# A minibinder for a Myxococcota dioxygenase domain

One arginine on our target meets two parts of the binder at once: its backbone pairs with a strand, while its side chain bonds to a helix. That target is an Fe2OG dioxygenase domain-containing protein from Myxococcota, and the binder has 91 residues. Every structure and outcome here is computed rather than measured.

Target: MGRYAPIDASAPPLITLDDFFTPEACARVIRDAEARGFEVASIAYRDGTRVDPAARNNARVTFEDESLRTELFERAAPHLPSLHGERPVGLNERLRVYRYEPGQRFTTHRDGWVQRPDGSRSRLTSMIYLSEVEAGGETWFPSLDRGITPRTGRAVFFQHSLLHASRPVIRGTKYVLRSDVYYV

Starting binder: KHLDRKVKLLMNIEGEDYAVPFTPEEFKKLIEKASPENRKKLEEAYEKIFLSDIDLSEDQLAELLYKGVSEDDEEIQEYLDELIEEIAEKR

The arginine is target R110. The binder lays a two-stranded hairpin between it and target A44, with helices alongside. Each variant makes several swaps in the parent, our best design so far, so no swap can take sole credit or blame.

## The hairpin and the flanking helices

We begin with K to Y at position 8, E to M at position 14 and Y to R at position 18. In the parent, K8 and E14 form salt bridges with target D52 and R94, and Y18 rests on target A44. The variant ranks far lower. Y8 now leans on target Y45, M14 keeps only a contact with target V114, and R18 hardly reaches the surface. Losing the charge pairs is a likely cause.

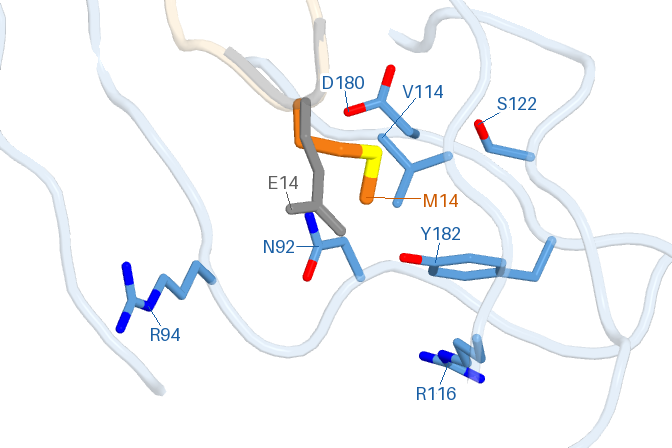
E to M at position 14, with the old side chain gray, the new one orange, and target residues including R94 and V114 blue. The close-ups each come from a single predicted structure, whose polar contacts are dashed; the description keeps to bonds found in a majority of the models.

Next come I to E at position 13, which grazes target G112, W113 and V114, and D to E at position 59, which pairs with target R105. The modelled interface deteriorates sharply. The variant cannot be placed reliably, so we have no new contacts to explain why.

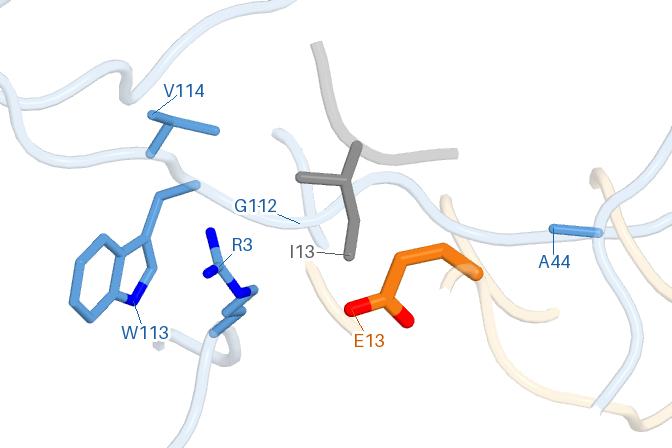
I to E at position 13, overlaid on the parent's pose beside target G112, W113 and V114.

Now take I to H at position 13, A to V at position 19 and E to K at position 71. I13 skims target W113, A19 pairs backbones with target A44, and E71 hydrogen-bonds to target Y4, S143 and L163. This set is predicted to be severely damaging, and no dependable pose emerges. Reversing the charge at 71 may upset its hydrogen bonds.

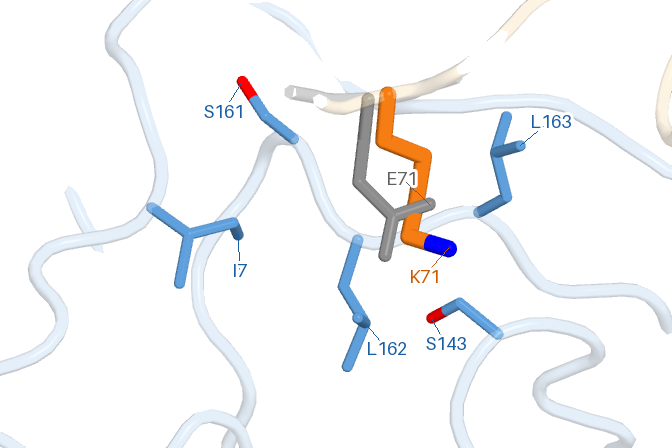
E to K at position 71, overlaid on the parent's pose near target S143, L162 and L163.

Consider M to T at position 11, E to M at position 14 and D to W at position 81. M11 touches target R110, while E14 and D81 form salt bridges with target R94 and R110. We expect a much weaker binder. Its placement is uncertain, but removing acids that face arginines plausibly hurts.

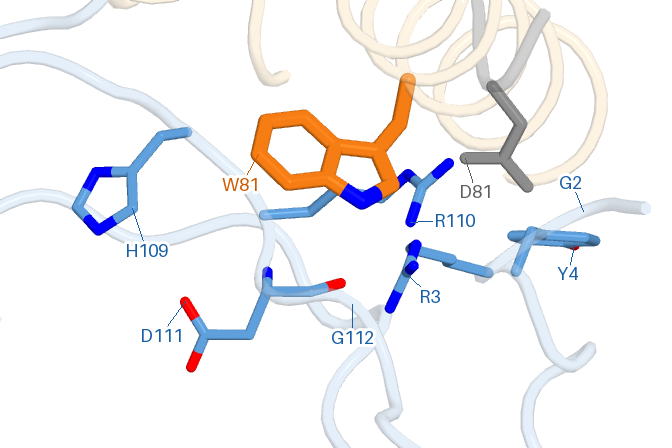
D to W at position 81, overlaid on the parent's pose among target R3, Y4 and R110.

Around target Y4, we have E to M at position 71, E to D at position 74 and Q to D at position 77. All three old residues contact that tyrosine, and Q77 also hydrogen-bonds to target R110. The variant ranks lower. M71 only brushes the target, D74 loses touch, and D77 meets target G2 instead. The missing hydrogen bonds probably matter.

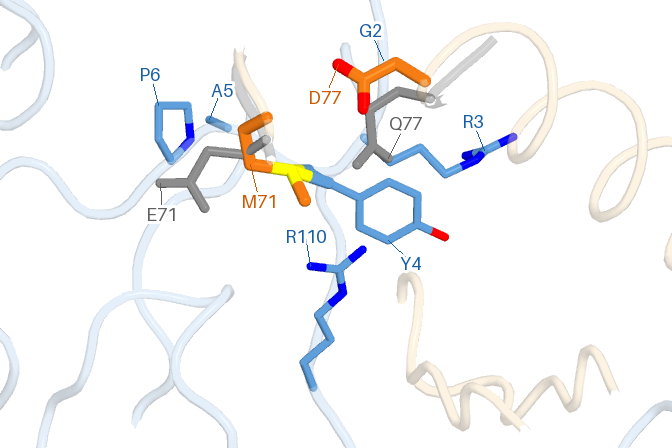
E to M at position 71 and Q to D at position 77 near target Y4 and R110, with the parent overlaid on the new pose.

What about G to R at position 15 with I to L at position 87? The backbone of G15, in the hairpin turn, bonds to target R60, and I87 lies against target A44, Y45 and R46. The result is far inferior by the score, with no trustworthy pose. Glycine allows backbone angles that other residues resist, and this turn may need them.

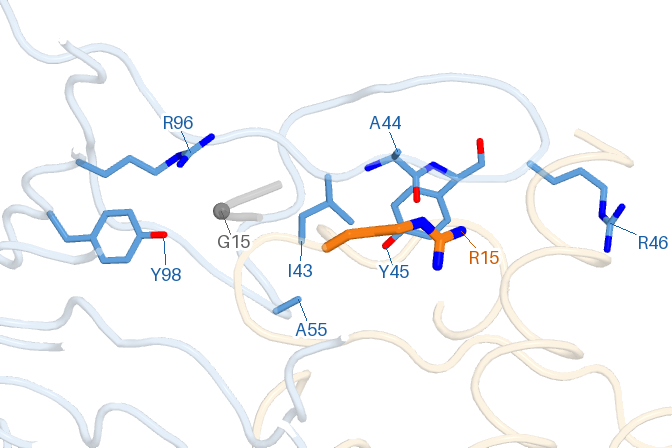
G to R at position 15, overlaid on the parent's pose near target I43, R96 and Y98.

## The hairpin turn and the third helix

Staying at the turn, we swap E to D at position 14 and T to S at position 23. E14 contacts target R94, R96, V114 and Y182, while T23 has no lasting partner on the target. The pair is predicted to be advantageous and gives us a new parent. D14 trades the hydrogen bond with target Y182 for one with N92, and binder D59 gains hydrogen bonds to target T108. The shorter acid may seat the turn better, despite lying near the like charge of target D180.

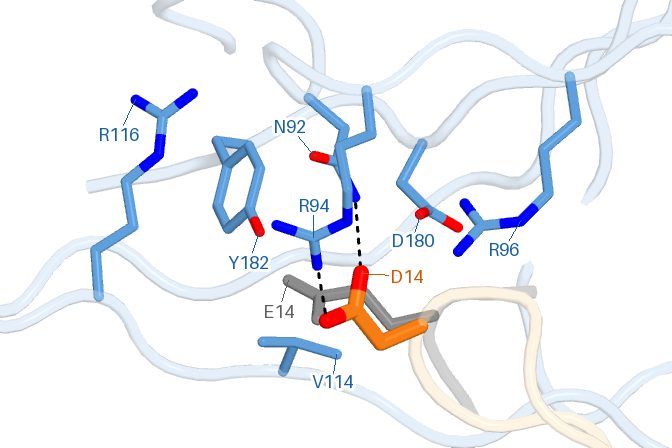
E to D at position 14 among target N92, R94, R96, D180 and Y182.

Then come L to V at position 9, which is out of contact, and A to V at position 62, which touches target T108. The modelled interface improves, and both swaps carry forward. V9 remains off the target, V62 still meets T108, and binder L10 gains a backbone hydrogen bond with target R110. Valine's extra methyl groups may fit more snugly against the threonine.

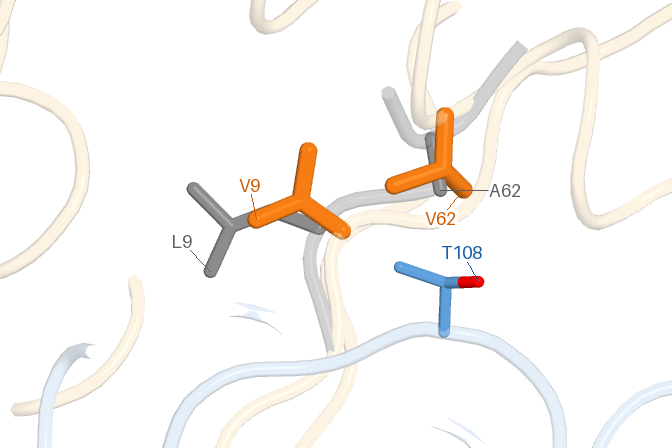
A to V at position 62 and L to V at position 9, with target T108.

## The second strand and the helical face

Here we swap D to Y at position 17, D to Q at position 59 and D to M at position 81. D17 forms a salt bridge with target R56, while D59 and D81 hydrogen-bond to target T108 and the backbone of Y4. The variant ranks far below the parent. Q59 keeps its bonds, but Y17 loses the charge pair and M81 merely touches target R3. Packing seems a poor substitute for those polar contacts.

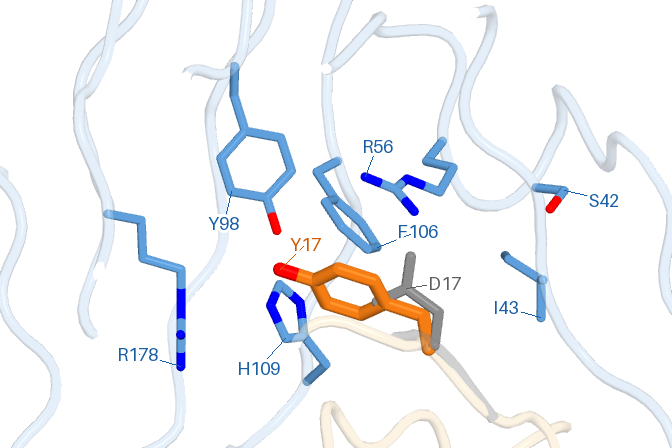
D to Y at position 17 beside target R56, F106 and H109.

Take E to M at position 71 and D to T at position 81. In this parent, E71 rests on target I7, and D81 sits against target G2, R3 and Y4. This is expected to be a weaker binder. M71 finds target Y4, R110 and S161, but T81 loses the hydrogen bond to the Y4 backbone. Aspartate may simply be the better acceptor there.

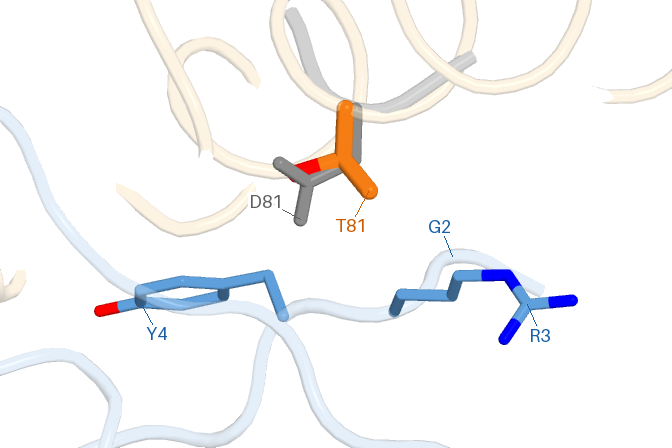
D to T at position 81 against target G2, R3 and Y4.

Now we make E to F at position 63, E to Y at position 71 and Q to V at position 77. The glutamates touch target P142 and I7, respectively, and Q77 hydrogen-bonds to target R110. The modelled interface deteriorates. Y71 settles on target Y4 and R110, but F63 finds no steady partner, and V77 retains only target Y4. Valine's side chain cannot accept a hydrogen bond from arginine, which may contribute.

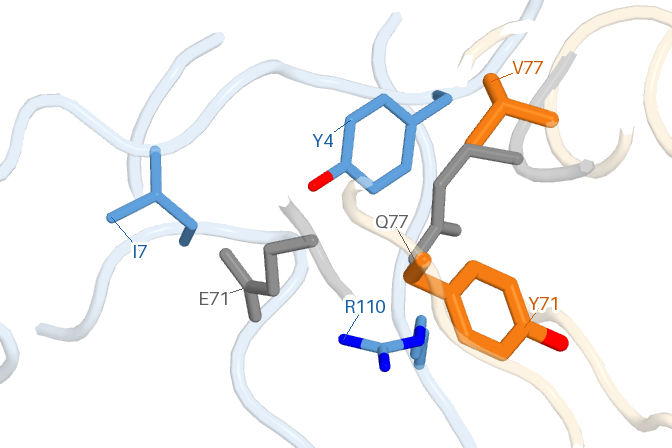
E to Y at position 71 and Q to V at position 77 near target Y4, I7 and R110.

## Along the two strands

Our next variant carries H to N at position 2, A to M at position 19 and K to I at position 41. Only A19 holds the target, pairing backbones with A44 and touching Y45. The variant is superior by the score and becomes the parent. M19 keeps both contacts, and its flexible side chain may cover the tyrosine ring better. Since its partners are unchanged, the contacts alone do not explain the gain.

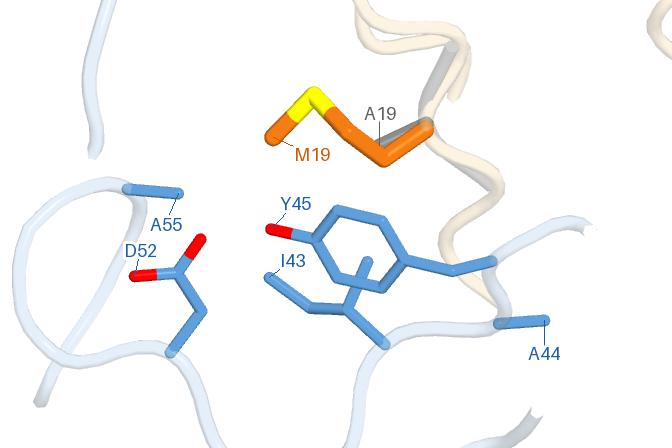
A to M at position 19 beside target A44 and Y45.

We follow with G to A at position 15, whose backbone bonds to target R60, and M to F at position 19, which lies on target Y45. Together they are predicted to be highly damaging. Yet both keep their backbone bonds, with A15 adding target R96 and F19 adding target I43 and A55. These contacts offer no clear explanation, though a strained turn or an overly rigid ring is possible.

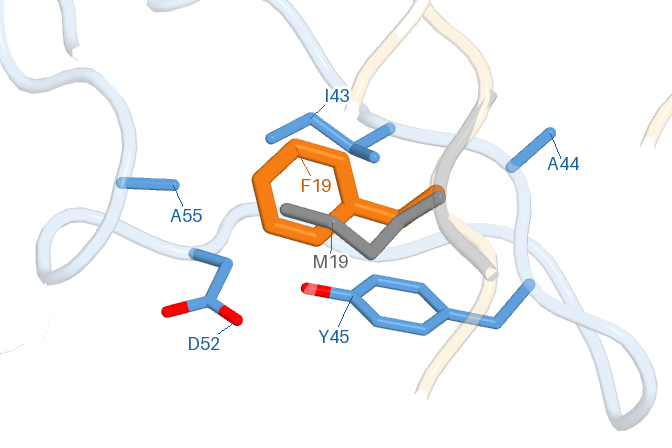
M to F at position 19 among target I43, Y45 and A55.

Consider L to N at position 10, M to Y at position 11 and D to E at position 14. L10 contacts target F106 and H109, M11 contacts target R3 and G112, and D14 forms salt bridges with target R94 and R96. The variant ranks much lower. N10 loses F106, Y11 shifts to target R110, and E14 regains target Y182 but makes neither salt bridge. That is consistent with a shorter acid suiting the turn.

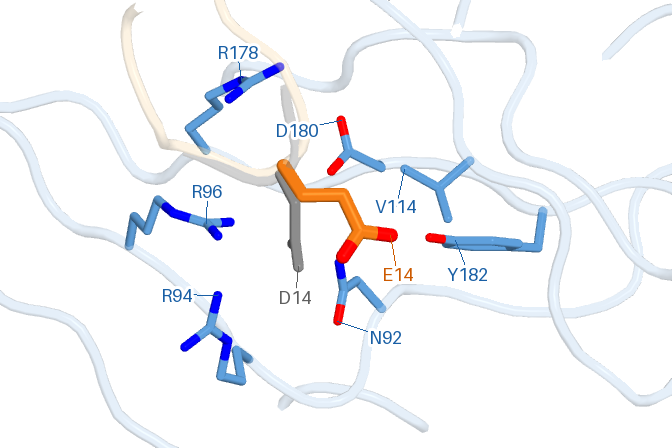
D to E at position 14 near target R94, R96 and Y182.

Now we remove side chains, with L to G at position 10 and D to G at position 81. L10 lies against the rings of target F106 and H109, and D81 bonds to the backbone of target R3 and Y4. The prediction is a weaker binder. G10 bonds to the backbone of target R110 but leaves the rings, and G81 scarcely reaches target G2. Lost contacts and a more flexible backbone could both contribute.

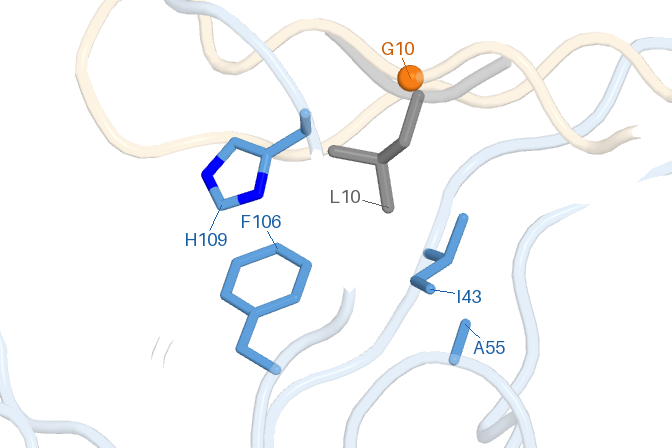
L to G at position 10 beside target F106 and H109.

## The whole interface

The best design combines E to D at position 14, T to S at 23, L to V at 9, A to V at 62, H to N at 2, A to M at 19 and K to I at 41. It ranks far above the start, and its interface is predicted with confidence.

Final binder: KNLDRKVKVLMNIDGEDYMVPFSPEEFKKLIEKASPENRKILEEAYEKIFLSDIDLSEDQLVELLYKGVSEDDEEIQEYLDELIEEIAEKR

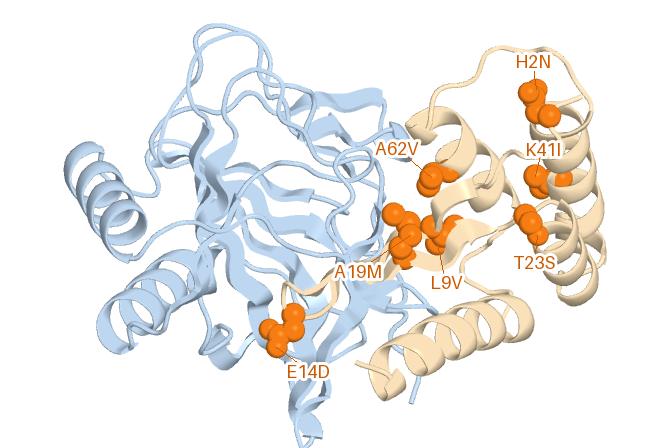
The final complex, with the target pale blue, the binder pale orange and side chains that differ from the start as orange spheres.

So what does this target want? The predictions favor a hairpin held by backbone bonds, from binder N12 to target R110 and G112, and from binder D17 and M19 to target A44. They favor acids facing the target's arginines, notably a short aspartate at 14 for R94 and R96, and another at 17 for R56. Moderately sized nonpolar side chains supply the packing: leucine at 10 on target F106 and H109, methionine at 19 on target Y45, and valine at 62 on target T108. Around target Y4 and R110, the preference is for the hydrogen-bonding side chains of binder E71, Q77 and D81.

The predictions argue against replacing those three polar residues, removing the hairpin's acids, adding a side chain at G15, or putting valine or phenylalanine at 19. Because the swaps always come in groups, each preference remains an inference.